Variants of a minibinder against a nuclear transport factor 2 family protein

The starting design is an 88-residue helical minibinder that rests its first and fourth helices against a nuclear transport factor 2 family protein from Actinomycetota. Nothing here is measured: the structures are predicted, and every effect on binding comes from a model's scoring of the interface.

Target sequence: MLTTDDLIARAEITDVIQRLARGTDRLDHELMASCYHPDGFDDHNSFRGSGEEFADWVCTVLPHFAATTHFIALPHIRLDGDVAQVDTYCVAHHVSRADESGQATDMIMALRYVDRFERRTGHWLIAKRVCVFDWNYTVAFDPAATFQWEADFTLGSRDRTDLTYKGV

Starting binder sequence: SKAKAYIREVIDMLKELLKFVKDENVRRVIQKMVKVLERMLVADKEEIKKLIEELRRLMEELKQYVNPGEPPYYLVLRHLNVVIQMLQ

Helix 4 of the binder supplies most of the interface. At its beginning, Pro71, Pro72, Tyr74 and Leu75 cover a largely hydrophobic patch formed by target Trp57, Val61, His64, Phe65 and Met107. Further along, binder Arg78, Val82, Gln85 and Met86 meet the polar target loop from Ser96 to Gln103. On binder helix 1, Met13, Glu16 and Phe20 lie along the target helix bearing Asp56 to His64, while Lys2 forms a salt bridge with target Glu100. Each mutant is built from and compared with the reference, the best design so far, which is initially this one.

The P71L mutant scores above the starting design. Binder Pro71 touches target Phe65 and Met107, and leucine keeps both while reaching target His94 on a strand. Binder Pro72 loses its contact with target Val61, but the branched, nonpolar leucine probably fills the patch well enough to compensate. This mutant becomes the reference.

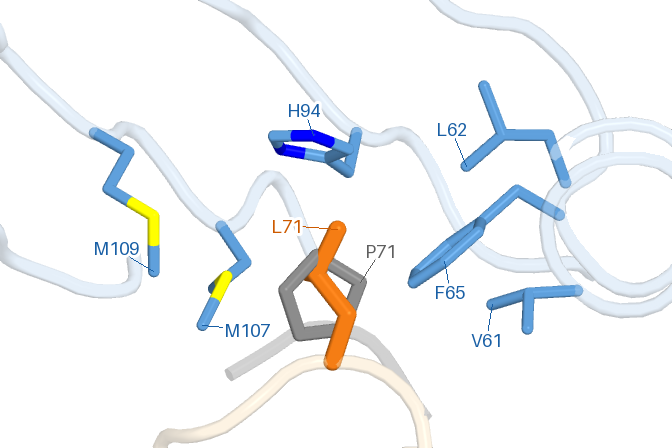
The P71L swap, with the old side chain in gray, the new one in orange and target residues including Phe65, His94 and Met107 in blue. Dashes in these pictures mark polar contacts in a single prediction; the text counts only contacts that most of the models share.

Combining L71M with M86H gives a mutant that scores below the reference. Binder Met71 retains leucine's partners, adds target Val61 and makes a backbone hydrogen bond to target Ser46. Binder His86 hydrogen bonds to target Glu100, where methionine simply packed. The added contacts do not explain the drop, and it cannot be assigned to either swap.

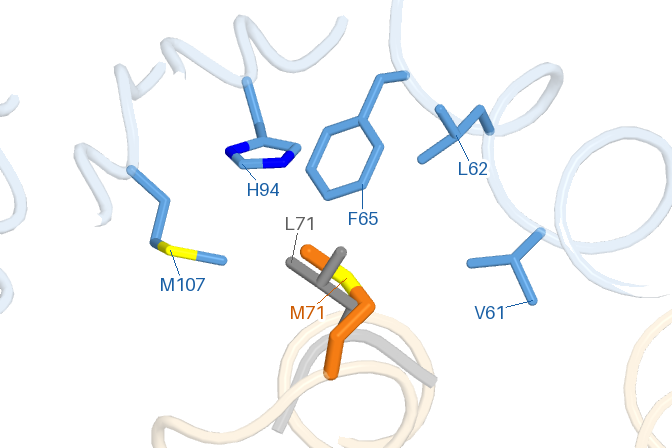
The L71M swap beside target Val61, Phe65, His94 and Met107.

With L71Q, the design scores far below the reference. The model cannot place this binder reliably, so there are no new contacts to interpret. Glutamine is close to leucine in size, and a likely cost is burying its polar amide where leucine meets target Phe65, His94 and Met107.

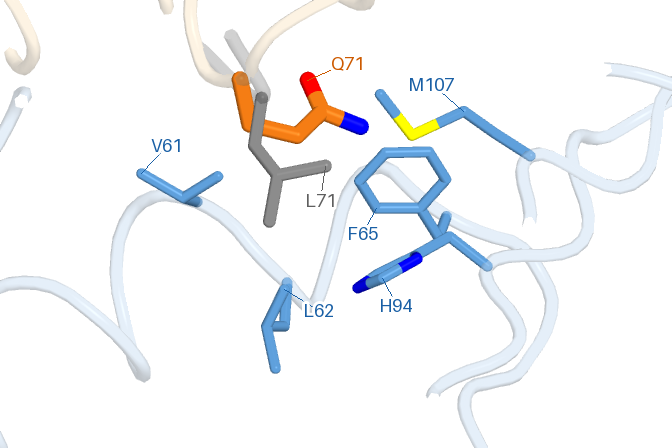
The L71Q mutant overlaid on the reference pose, near target Phe65, His94 and Met107.

The Y74R mutant scores far below the reference. Binder Tyr74 lies against target Phe65 and Met107 and hydrogen bonds to target Thr105. Arginine keeps only Met107 among these and bonds to target Thr138 instead. Other contacts shift too, with binder His79 meeting target His64, but a flexible, charged chain appears to be a poor substitute for the aromatic ring.

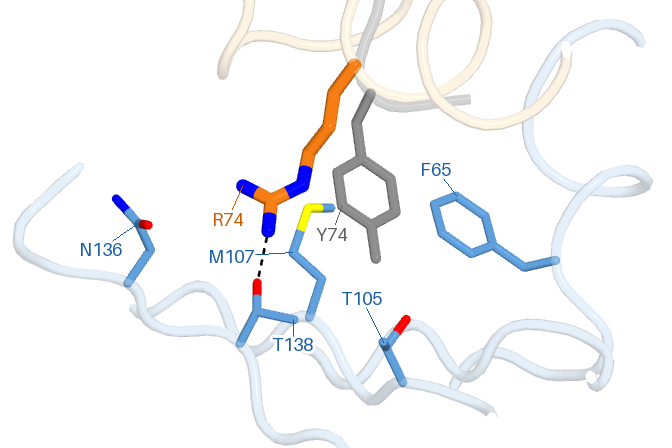
The Y74R swap with target Phe65, Thr105, Met107 and Thr138.

Together, G69A and Y74M score far below the reference. Gly69, in a binder loop, grazes target Met107 and Met109, whereas alanine has no consistent partner. Binder Met74 still touches target Phe65 and Met107 but loses the bond to Thr105, and binder Val82 and Gln85 give up contacts with the target loop. The missing tyrosine is a plausible cause, although replacing a flexible glycine could also matter.

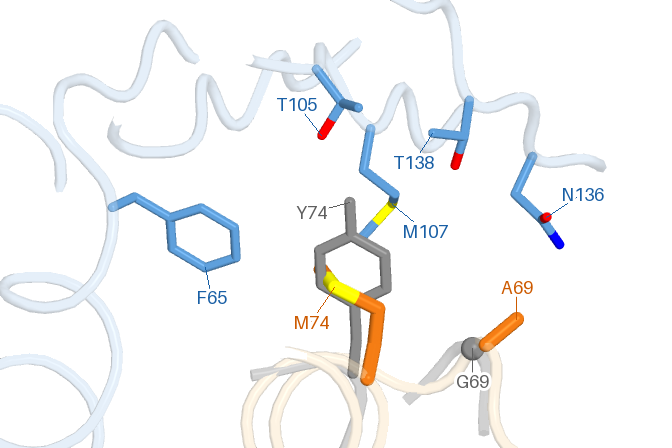
The Y74M and G69A swaps, shown with target Phe65, Thr105 and Met107.

The mutant carrying E70Y and Y74L scores far below the reference. No dependable binding arrangement emerges. In the reference, binder Glu70 hydrogen bonds to target Asn45 and touches target Ser46, so this pair alters that loop contact while also removing the ring and hydroxyl of binder Tyr74. The two effects cannot be separated.

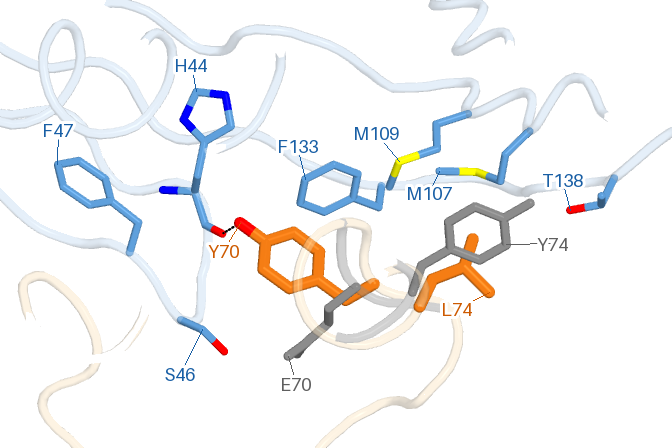
The E70Y and Y74L swaps, shown with target Ser46, Phe47, Met107 and Met109.

Shortening an acidic side chain with E16D puts the score below the reference. On binder helix 1, Glu16 only brushes target Thr60 in the reference, while aspartate sits against it. The charge is unchanged, and the contacts offer no clear reason for the decline.

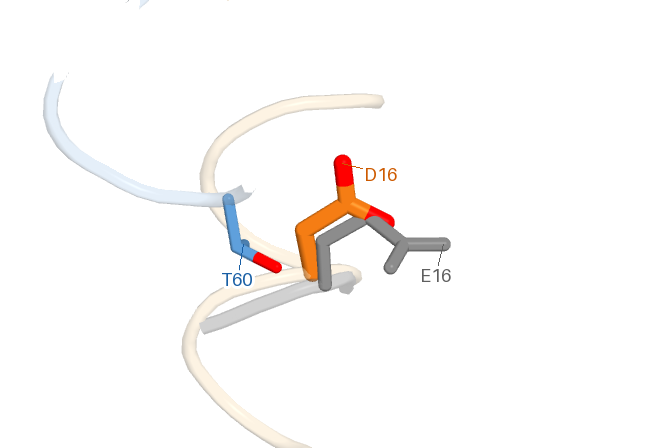
The E16D swap next to target Thr60.

R78V scores below the reference. Binder Arg78 rests against target Ser96 and hydrogen bonds both to it and to the backbone of target Arg97 and Gln103. Valine hardly reaches Ser96, and its side chain cannot make such bonds. Binder Phe20 and Glu70 also lose contacts, but the simplest reading is that this target loop favors a long hydrogen bond donor.

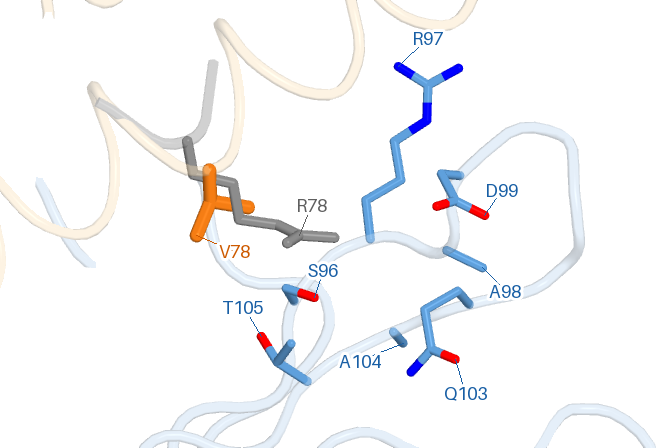
The R78V swap facing target Ser96, Arg97 and Gln103.

The Y74Q swap scores far below the reference. Glutamine stays in touch with target Met107 but loses target Phe65 and the bond to Thr105. Nearby packing rearranges, with binder Leu71 leaving target His94 and binder Pro72 trading target Trp57 for Val61. A polar tip without the ring seems insufficient here.

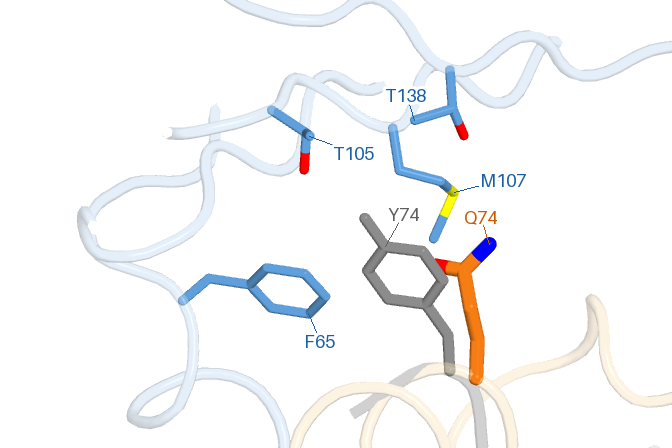
The Y74Q swap among target Phe65, Thr105, Met107 and Thr138.

Pairing M13Q with E70F yields a score below the reference. Binder Gln13 touches target His64, as methionine does. Binder Phe70 remains against target Ser46 but lacks glutamate's hydrogen bond to target Asn45. Either that loss or the greater polarity at binder position 13 could be responsible.

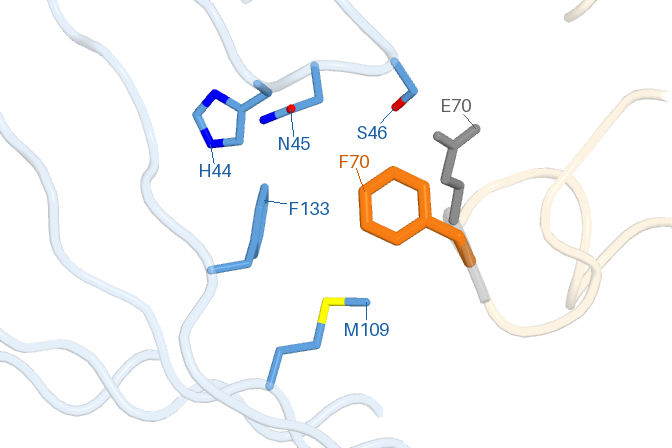
The E70F swap near target His44, Asn45 and Ser46.

The mutant with K2R and E70D scores above the reference. Binder Lys2 has no lasting target contact in the reference, whereas arginine forms a salt bridge with target Glu100. The shorter binder Asp70 only skims target Asn45 and Ser46, and binder Leu71 loses target Met107. The salt bridge is a plausible source of the gain, but neither swap is tested alone. Both join P71L in the new reference.

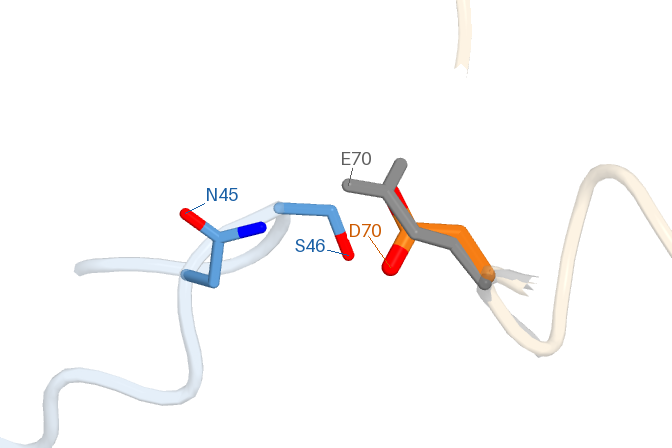
The E70D swap beside target Asn45 and Ser46.

M13F scores above this reference. Methionine and phenylalanine at binder position 13 both lie against target His64, so the gain involves no new partner. A flat, rigid ring may fit the histidine better, though the contacts alone do not establish that. Phe13 is carried forward in the reference.

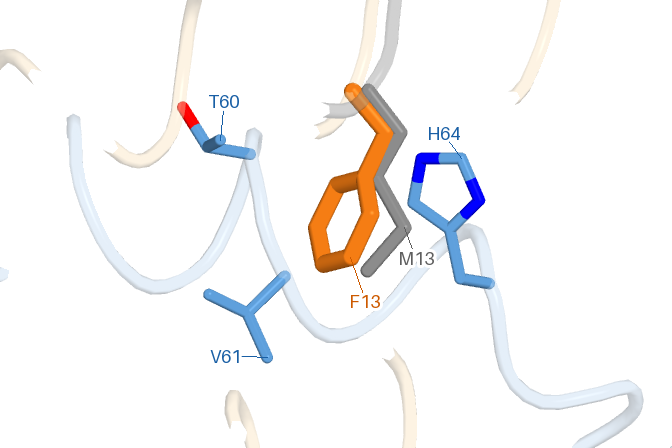
The M13F swap with target Thr60, Val61 and His64.

When Y74M is combined with R78E, the mutant scores far below the reference. Binder Met74 preserves the packing with target Phe65 and Met107 but not the bond to Thr105. Binder Glu78 keeps none of arginine's loop contacts, and binder Val82 and Gln85 both part from target Asp99. A negative charge may be unwelcome near this acidic loop, although each swap's share of the drop is unknown.

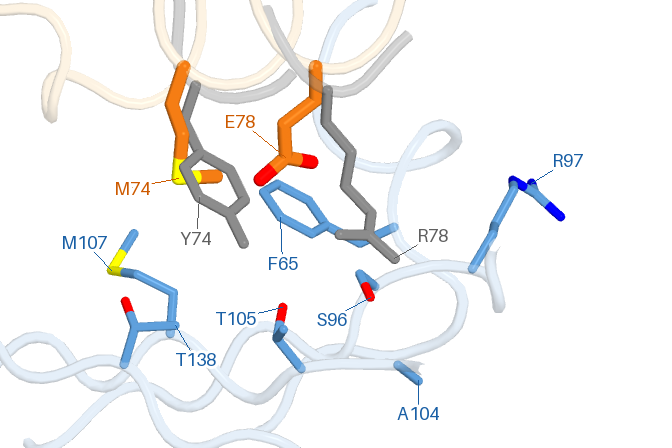
The R78E and Y74M swaps with target Phe65, Ser96, Arg97, Thr105 and Met107.

The L71Y mutant scores below the reference. Binder Leu71 now contacts target Phe65, His94, Met107 and Met109. Tyrosine keeps the methionines and reaches target Leu62, but gives up Phe65 and His94. Its larger ring probably cannot settle into the space that leucine occupies.

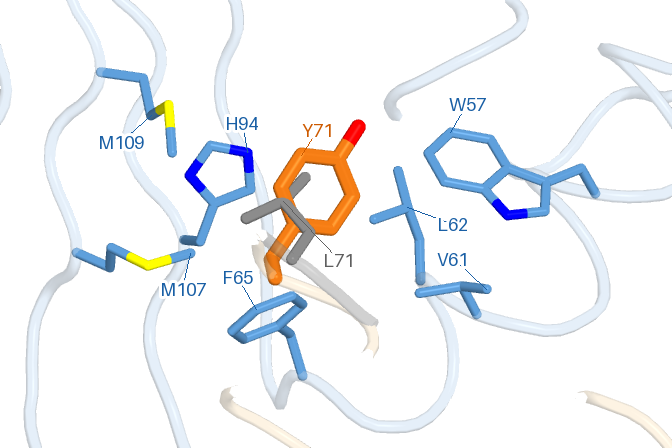
The L71Y swap among target Leu62, Phe65, His94, Met107 and Met109.

With Q85K, the score falls below the reference. Binder Gln85 lies against target Asp99 and Glu100, hydrogen bonding to the former and to the backbone of the latter. Lysine retains only the packing with Glu100, while a salt bridge appears elsewhere between binder Glu9 and target Arg97. Glutamine's well-placed hydrogen bonds seem to be worth more here than a complementary charge.

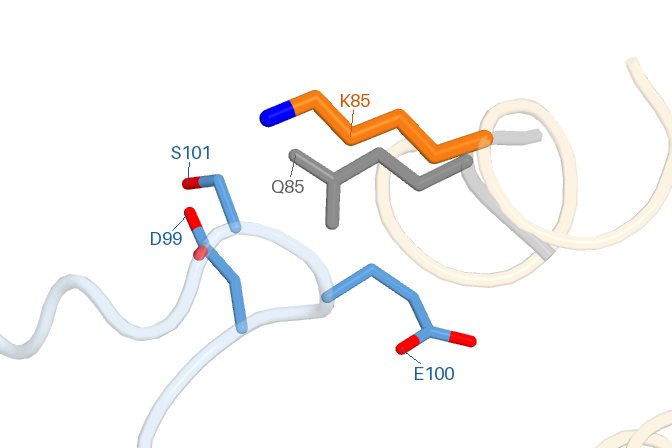
The Q85K swap next to target Asp99, Glu100 and Ser101.

The best design of the series carries K2R, M13F, E70D and P71L. It scores far above the starting design, and its interface is predicted with confidence.

Final binder sequence: SRAKAYIREVIDFLKELLKFVKDENVRRVIQKMVKVLERMLVADKEEIKKLIEELRRLMEELKQYVNPGDLPYYLVLRHLNVVIQMLQ

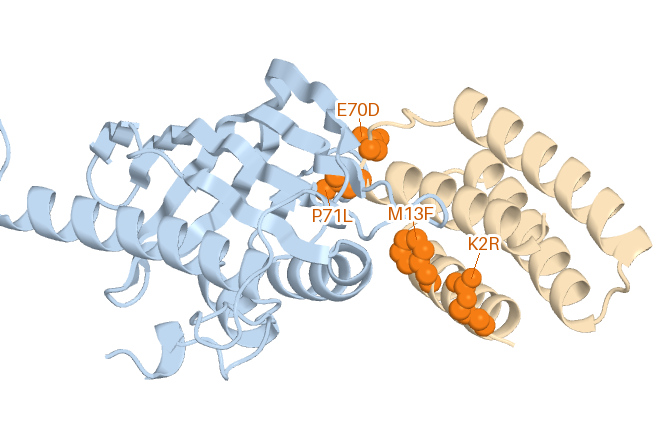
The whole final complex, with the target in pale blue, the binder in pale orange and side chains that differ from the start as orange spheres.

Against this target, the predictions favor a binder helix that covers the hydrophobic patch at one end and hydrogen bonds to the acidic loop at the other. Binder position 71 does best with leucine, ahead of proline, tyrosine and especially glutamine, while Pro72 and Leu75 supply neighboring packing. Binder position 74 favors tyrosine, with its ring on target Phe65 and Met107 and its hydrogen bond to target Thr105. Every mutant that replaces it, alone or alongside another swap, scores far lower. Facing the loop, binder Arg78 and Gln85 provide the reach and hydrogen bonding that valine and lysine, respectively, do not reproduce.

On binder helix 1, the predictions favor phenylalanine at 13 against target His64 and glutamate over aspartate at 16, with Phe20 covering the area around target Trp57. Binder Arg2, paired with target Glu100, and binder Asp70 are supported only as a combination. For predicted binding, the main things to avoid are a polar side chain at binder position 71, the loss of Tyr74, and swaps that break the hydrogen bonds from positions 78 and 85 to the target loop.